# A minibinder interface with a HAD-IB family phosphatase

The starting design is an 84-residue minibinder that pairs its strands with those of a HAD-IB family phosphatase from Gammaproteobacteria. All structures and binding effects described here are computational predictions, not experimental measurements.

Target sequence: MNETESLETRELLFLSVFDFDGTLTYRDSFVPFLRFAFGNRVFVRRMLRMAGPSLAYLCRRIDRDDLKARLIATFLTDVPVDVLEERALAYQNRFWETLMRPHALTAVADQVSSGSTVTICSASPSLLLRPFAEKLGV

Starting binder: SSKKERLKKILEILEKIKDELNLSLYPGKNGIIVVVTSDEAKEKFLKALEKALKEEAKKSGYKVEIEEKEDGLYVFFTPDPEAQ

The predicted pose of the binder on its target:
Amino acid sequence: MNETESLETRELLFLSVFDFDGTLTYRDSFVPFLRFAFGNRVFVRRMLRMAGPSLAYLCRRIDRDDLKARLIATFLTDVPVDVLEERALAYQNRFWETLMRPHALTAVADQVSSGSTVTICSASPSLLLRPFAEKLGV
Amino acid sequence: SSKKERLKKILEILEKIKDELNLSLYPGKNGIIVVVTSDEAKEKFLKALEKALKEEAKKSGYKVEIEEKEDGLYVFFTPDPEAQ
């Protein structure tokens, strides 16, 4: 049996993959989120616990990814998820206009409207990313 | 194929990669959040994704073309005239 059906389009955009920090945003979103979510007093107190890991990083005993994992653990491990989610949404509402790159917003909107599956790939926690992804229409 | 069918296929591909790598998937309305443990894991994920997409496209009678731009990675499926 011969198939006579032919595909009309020469290219089908199927998938687009965006990094978040630095690509969709002007700068890192995670450390400013921690400062916002915990306030200056708690932020500074918890950052003092990062002195050892920071020195280990400067001495090349741990890498940047290990340092980030230590930072996540230092701030997020013992906080209820619903509290963190509320503060992530508040952070997004407050800082959307100054954090998000206008060209990136256009690029993501174009991909969503074209039917491409938009993927955001990041080493940041999902609780931070989710409010931004939802507003992007992802 | 429909947008829903494309999302389902992409999720199937990502679930296979998740089994091989330590990453987390968070599906949304029109896309997916992929959380990796590190920048090194991000590079491994992107390489695994490219390989899996090429295999799926070949199986389906398409060529996959990948365009890396400043704002993102764009994947195109085009009909393969040499497909069987």

Residues belong to the binder unless marked as the target's. Binder strand 2 and its flanking loops form backbone hydrogen bonds with target V118, I120 and S122, while strand 4 runs along target L12 to V17. Helix 1 rests against target F14, L15 and T117, and helix 2 forms salt bridges with target D19 and R64.

Each round mutates the template, meaning the best design so far. Mutations carry forward only when a variant becomes the new template.

## Strand 2 and its surroundings

The short version for round 1, L7N+V35E+K42N, is worse predicted binding. N7 gains a hydrogen bond to target T117, and E35 gains one to the backbone of target S126. N42, however, gives up the lysine's salt bridge to target D19 and its packing against target C121. Losing that charge pair may outweigh the new bonds.

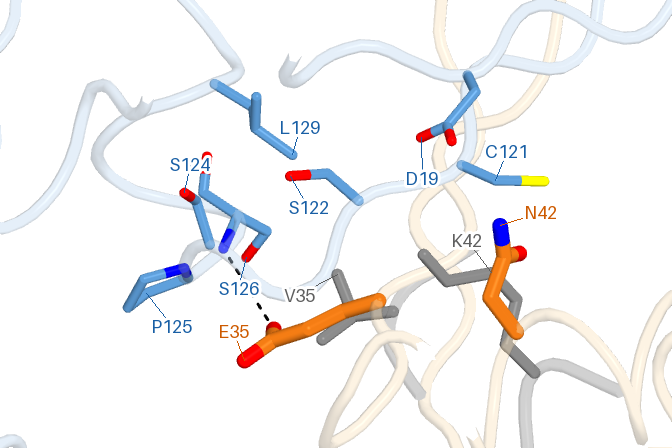
V35E and K42N near target D19, C121 and S126, with old side chains gray, new ones orange and target residues blue. These views use one predicted model apiece and draw its polar contacts as dashes; only those that persist from model to model count as bonds in the text.

Round 2 puts R6I+N30Y+E65N on the binder, and predicted binding falls far below the template's. N30 touches target V112 and hydrogen-bonds to the backbone of target V118 and G137, whereas Y30 only grazes this area, suggesting that the ring fits the loop poorly. I6 keeps the contact with target F14, and N65 removes a negative charge near target E11.

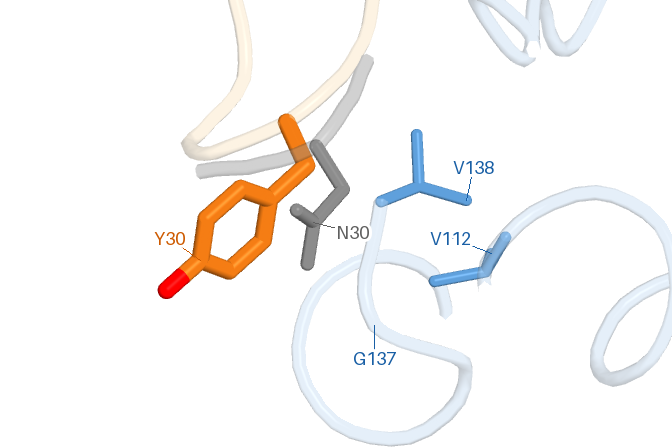
N30Y beside target V112, G137 and V138.

With I32P+D39H+D71K in round 3, the modelled interaction is severely undermined. Proline has no backbone NH, and P32 loses the strand pairing with target V118 and I120, a plausible main cause. H39 also reduces the salt bridge with target R64 to a hydrogen bond, and K71 brings a positive charge close to target R101.

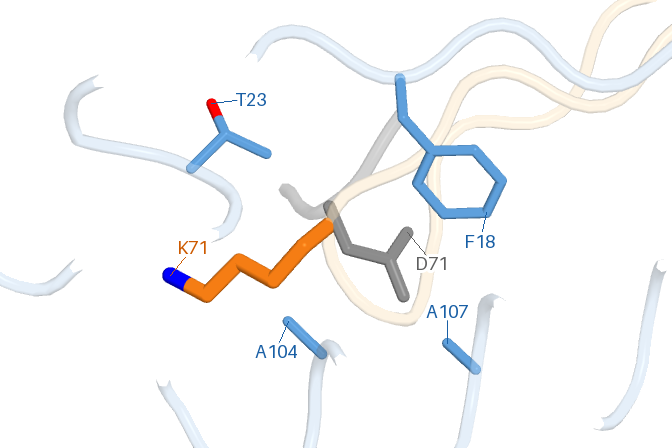
D71K with target F18, T23, A104 and A107.

Given V35Y+V36I+D71I in round 4, the binder is expected to bind the target no differently. Position 35 shifts from target S126 to target A123 and S124, I36 keeps the backbone bond to target S122, and I71 adds contact with target H103 and A104. V34 and K42 lose packing against target C121, so gains and losses may cancel.

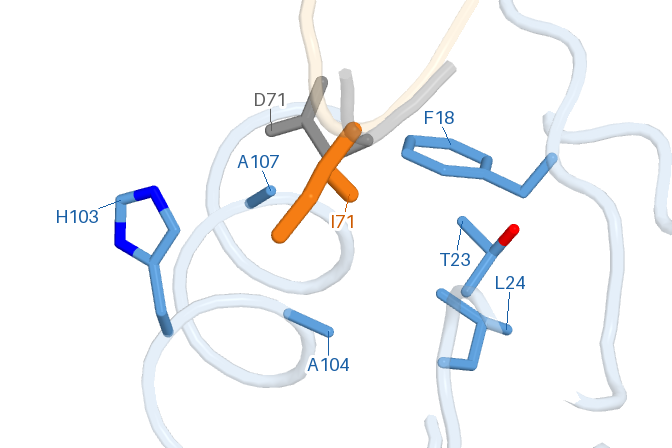
D71I among target F18, H103 and A104.

The round 5 variant, G31N+Y62L+L73F, has much lower predicted affinity than the template. N31 bonds to the backbone of target A133, F73 adds packing against target V17, and L62 makes no lasting contact. Meanwhile N30 loses its hold on target V112 and V118, which suggests that replacing the neighbouring glycine distorts the entry to strand 2.

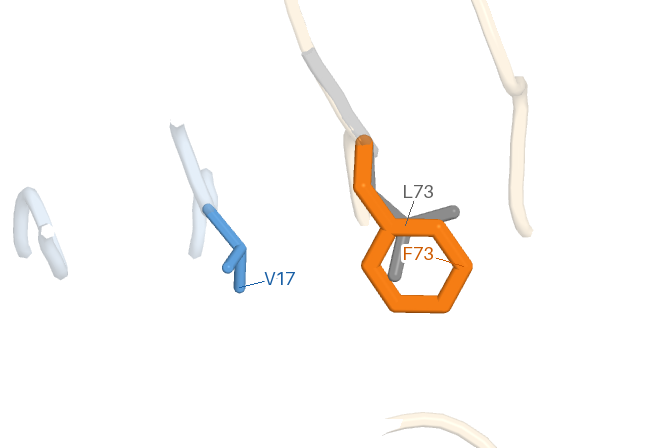
L73F next to target V17.

Swapping in G28M+V34Y+T78H in round 6 leaves a binder predicted to be weaker. M28 reaches target R130, E134 and V138, and Y34 adds a hydrogen bond to target T119. These gains may not make up for H78 drawing away from target E11 and N30 losing its backbone bond to target V118.

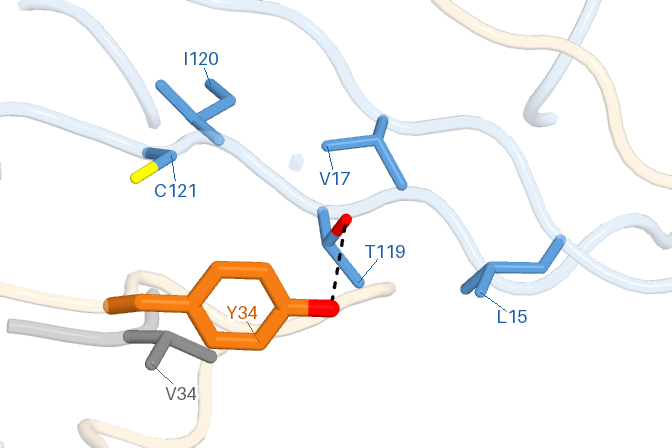
V34Y with target T119, I120 and C121.

For K29E+I33K in round 7, the predicted result is much worse binding. K33 still lies against target L129 and A133, but it places a charge on a hydrophobic patch that isoleucine covered, probably at a cost in lost hydration. E29 gives up only a faint contact with target V138, though its charge reversal could also contribute.

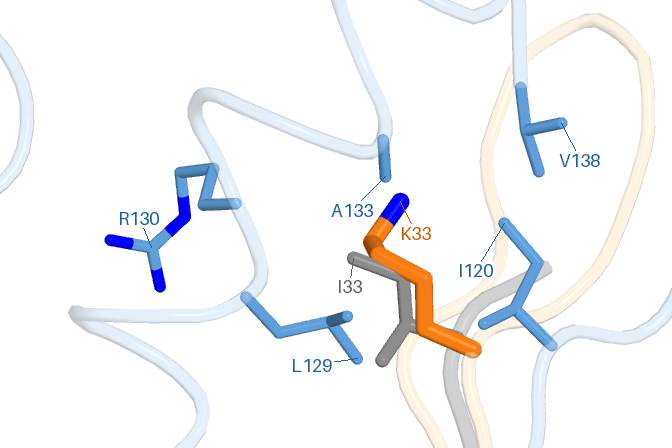
I33K facing target I120, L129, R130 and A133.

## Strand 4 and the opposite strand edge

Round 8 places K9R+Y74H+V75L on the binder, and computed binding is down. Y74 lies against target S16, F18 and Q111; the smaller H74 hydrogen-bonds to the serine and glutamine but loses the aromatic neighbour. L75 drops the backbone bond to target F14, and R9 finds no stable partner. A looser fit along strand 4 is a reasonable explanation.

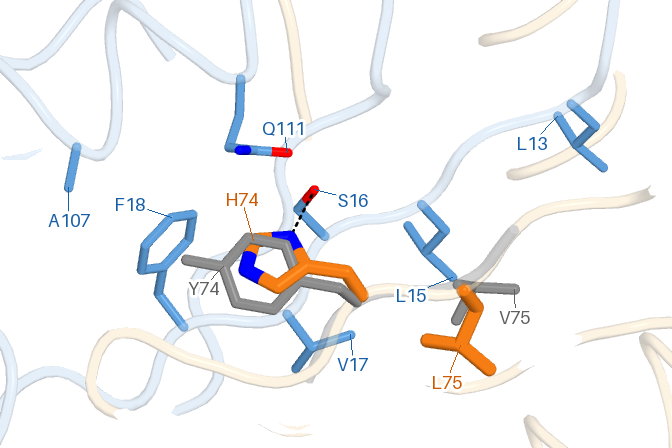
Y74H and V75L near target L15, S16, F18 and Q111.

With V34N+L73I+F77Y in round 9, the predicted interaction is greatly weakened. Backbone pairing persists at all three positions, and Y77 meets target F14 as the phenylalanine did. N34 loses contact with target T119. Asparagine is more polar than valine and less suited to a strand, which may matter, but the contacts alone do not explain so large a drop.

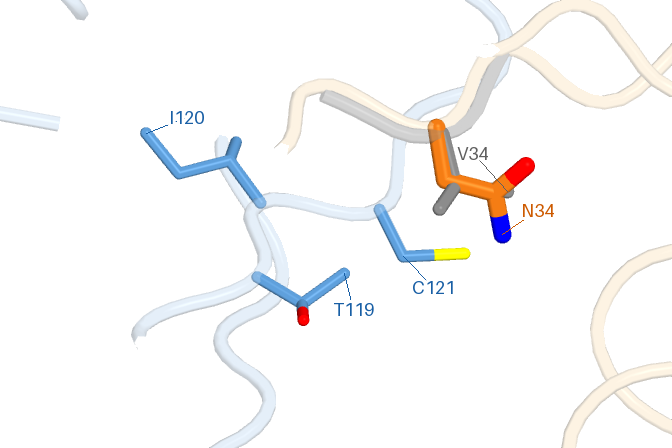
V34N alongside target T119, I120 and C121.

If the binder receives L7Q+K29S+Y62W, as in round 10, it is expected to bind about as well as the template. All three sites are peripheral in this model. Q7 and S29 only brush target T117 and V138, like the residues they replace, and W62 loses a marginal contact with target L12.

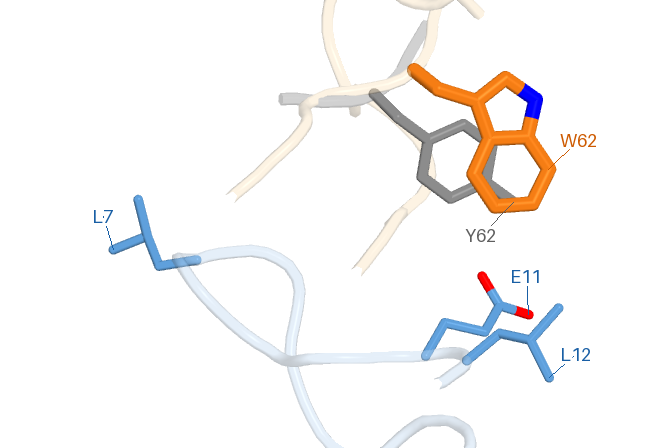
Y62W with target L7, E11 and L12.

The round 11 variant, L14F+I33V+F76K, has higher predicted affinity and becomes the template. Binder F14 reaches target L15 and T119, where leucine made no lasting contact, so the larger ring may fill a gap. V33 keeps target L129 but loses target A133. Strand 4 also shifts: position 76 moves from target E11 and L13 to target F14, and F77 now pairs with target L13. No single mutation can be credited.

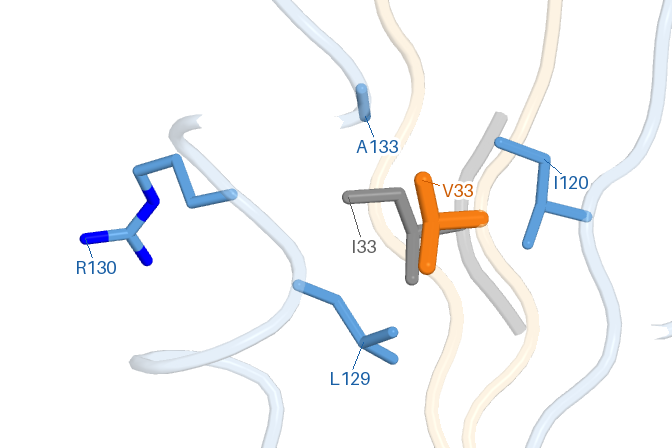
I33V beside target I120, L129, R130 and A133.

Introducing Y26F+V35L in round 12 yields a binder expected to be weaker than this new template. Both new side chains still touch target S126, but V33 loses target L129. That lost packing, or the removal of the tyrosine hydroxyl beside a polar serine, could account for the decline.

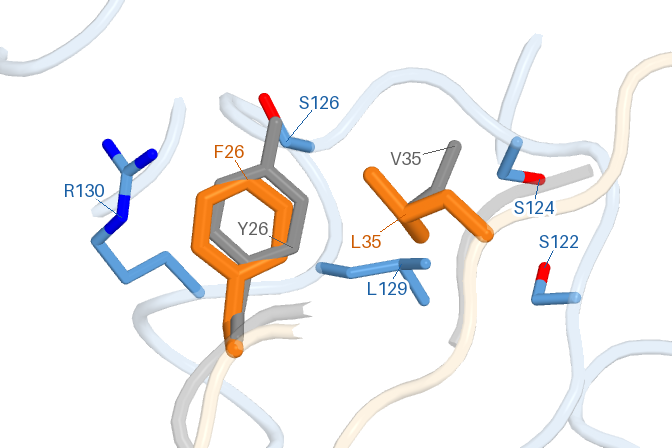
V35L and Y26F around target S124, S126 and L129.

## Helix 1 and the paired strands

In short, F14L+F77E in round 13 brings essentially no change in predicted binding. Returning to L14 removes the contacts with target L15 and T119. E77 keeps the pairing with target L13, adds a hydrogen bond to that residue's backbone and forms a salt bridge with target R10. The polar gains may offset the lost packing.

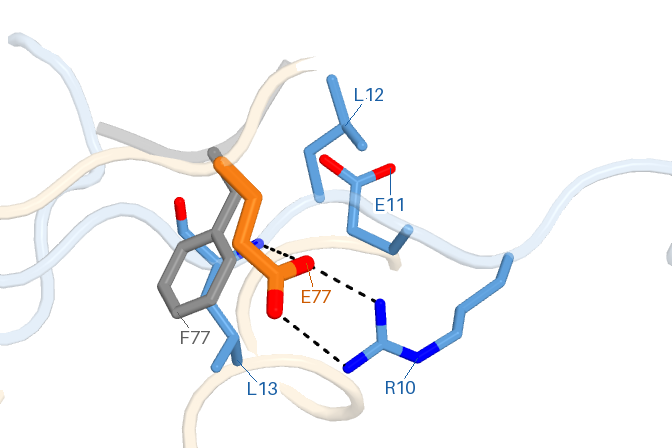
F77E near target R10, E11, L12 and L13.

With L7R+F14L+V34M on the binder in round 14, predicted binding is flat. The ring's contacts at position 14 disappear again, while R7 settles against target T117 and M34 extends to target T119. The longer side chains may compensate, even though N30 loses its backbone bond to target V118.

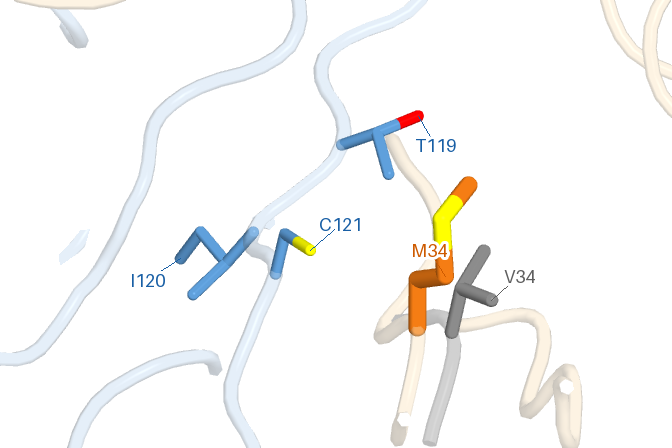
V34M against target T119, I120 and C121.

With G31W+V33Y+Y74F in round 15, the computed interaction is sharply undermined. W31 and Y33 spread over the target surface around A133, and Y33 hydrogen-bonds to target R130. F74 retains the tyrosine's partners. The added contacts do not explain the result, although N30 loses its bond to target G137, hinting that the bulky rings crowd strand 2.

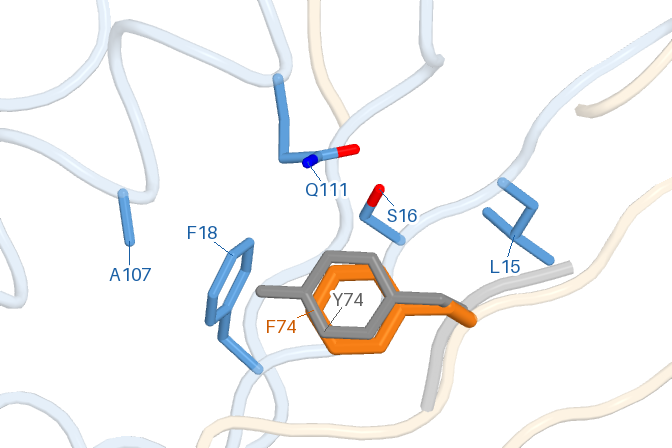
Y74F with target S16, F18 and Q111.

Given K9R+F77E in round 16, the binder is predicted to bind better, and this variant becomes the template. Where K9 had no stable contact, R9 lies along target R10 and L13 and bonds to the backbone of target E11, despite the like charge nearby. E77 adds contact with target L12 and a hydrogen bond to the backbone of target L13. Each mutation appeared earlier without an overall gain, so their value probably depends on context, perhaps on each other or on binder F14.

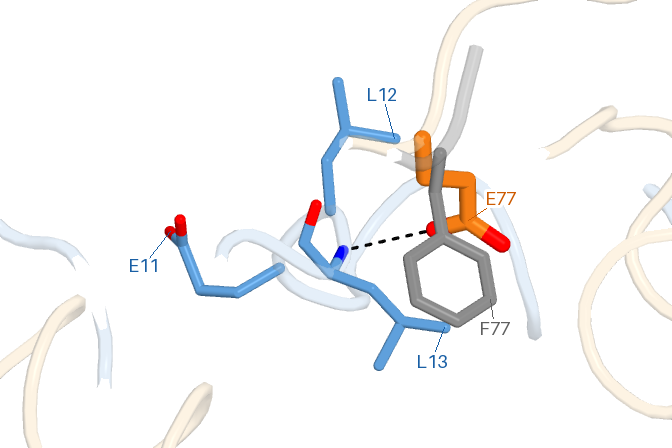
F77E beside target E11, L12 and L13.

## The target helix beside strand 2

The round 17 variant, V33L+D39E+Y62N, has higher predicted affinity and takes over as the template. V33 reaches only target L129, whereas L33 also meets target I120, R130 and A133, plausibly a better fit to this largely hydrophobic patch. D39 has no lasting contact by this stage; E39 makes a backbone bond to target D65 but sits near the like charge of target D19. N62 largely withdraws from target L12.

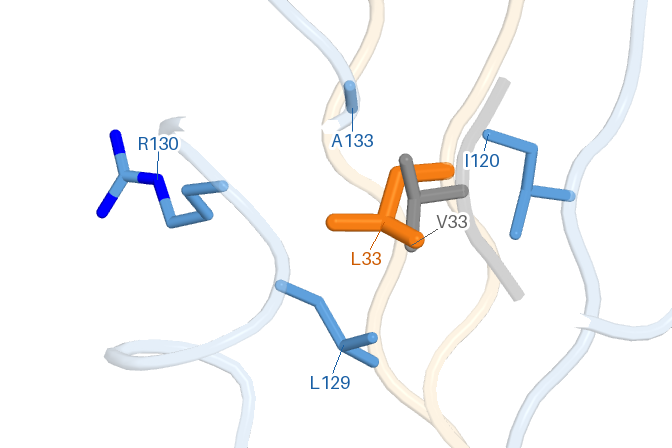
V33L among target I120, L129, R130 and A133.

Swapping in Y26I+L33I in round 18 gives a binder predicted to be weaker. I26 loses the tyrosine's hydrogen bond to target S126 and its contact with target R130. I33, which branches closer to the backbone than leucine, no longer reaches target I120 or R130. N30 also loses backbone bonds, so this whole edge appears to loosen.

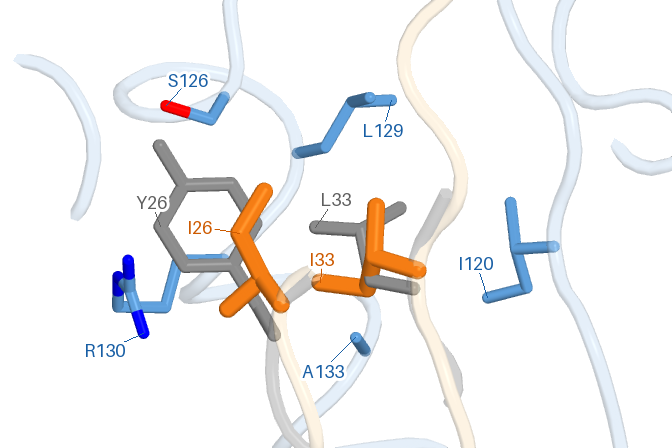
L33I and Y26I near target I120, S126, L129 and R130.

For E12K+L33I+E77F in round 19, the predicted outcome is worse binding. I33 again loses target I120 and R130, while F77 gives up the glutamate's extra hydrogen bond to target L13 and its contact with target L12. K12 drops a faint contact with target R10. The repeated decline with L33I points to a preference for leucine, although neither round isolates it.

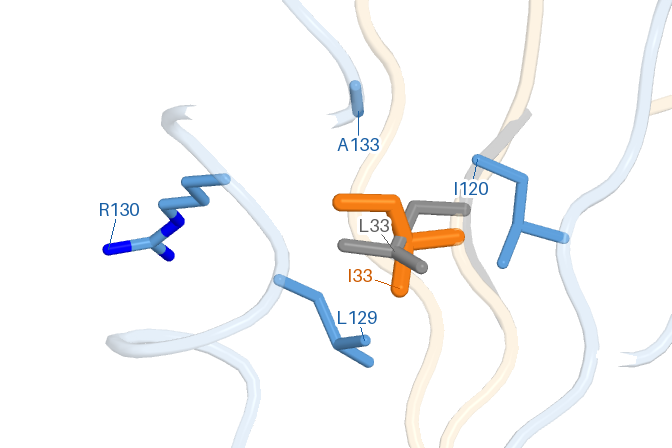
L33I with target I120, L129, R130 and A133.

## The interface as a whole

The best design is the round 17 variant, which is predicted to bind far better than the start. It carries K9R+L14F+I33L+D39E+Y62N+F76K+F77E relative to the starting sequence.

Final binder: SSKKERLKRILEIFEKIKDELNLSLYPGKNGILVVVTSEEAKEKFLKALEKALKEEAKKSGNKVEIEEKEDGLYVKETPDPEAQ

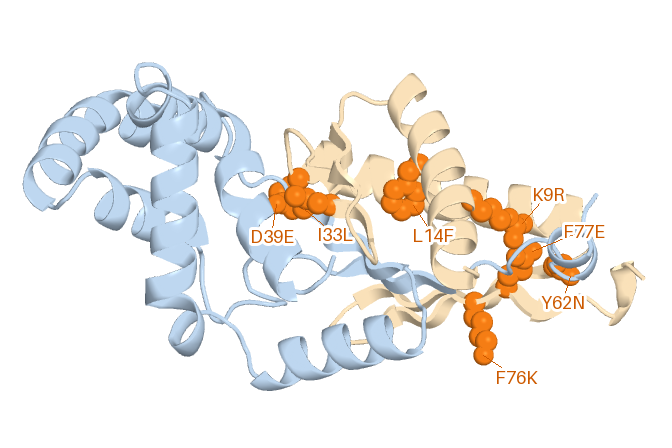
The final complex, with the target pale blue, the binder pale orange and side chains that differ from the start as orange spheres.

The predictions favor a binder that pairs with both target strands, using positions 30 to 36 along target V118 to S122 and positions 73 to 77 along target L13 to V17. Because mutations came in groups, individual preferences remain inferences. Around strand 2, the models favor asparagine at 30, glycine at 31, strand-forming hydrophobic residues at 32 and 34, and leucine at 33 against target I120, L129 and A133. Tyrosine at 26 supplies a hydrogen bond to target S126, and lysine at 42 complements target D19.

Along the other edge, they favor tyrosine at 74 and the combination of phenylalanine at 14, covering target L15 and T119, with arginine at 9 and glutamate at 77, which bond to the backbone of the target's loop. They disfavor proline in strand 2, a charge at 33, bulky rings at 30, 31 or 33, and asparagine at 34 or 42. Extra contacts alone do not ensure better predicted binding, particularly when the backbone pairing is disturbed.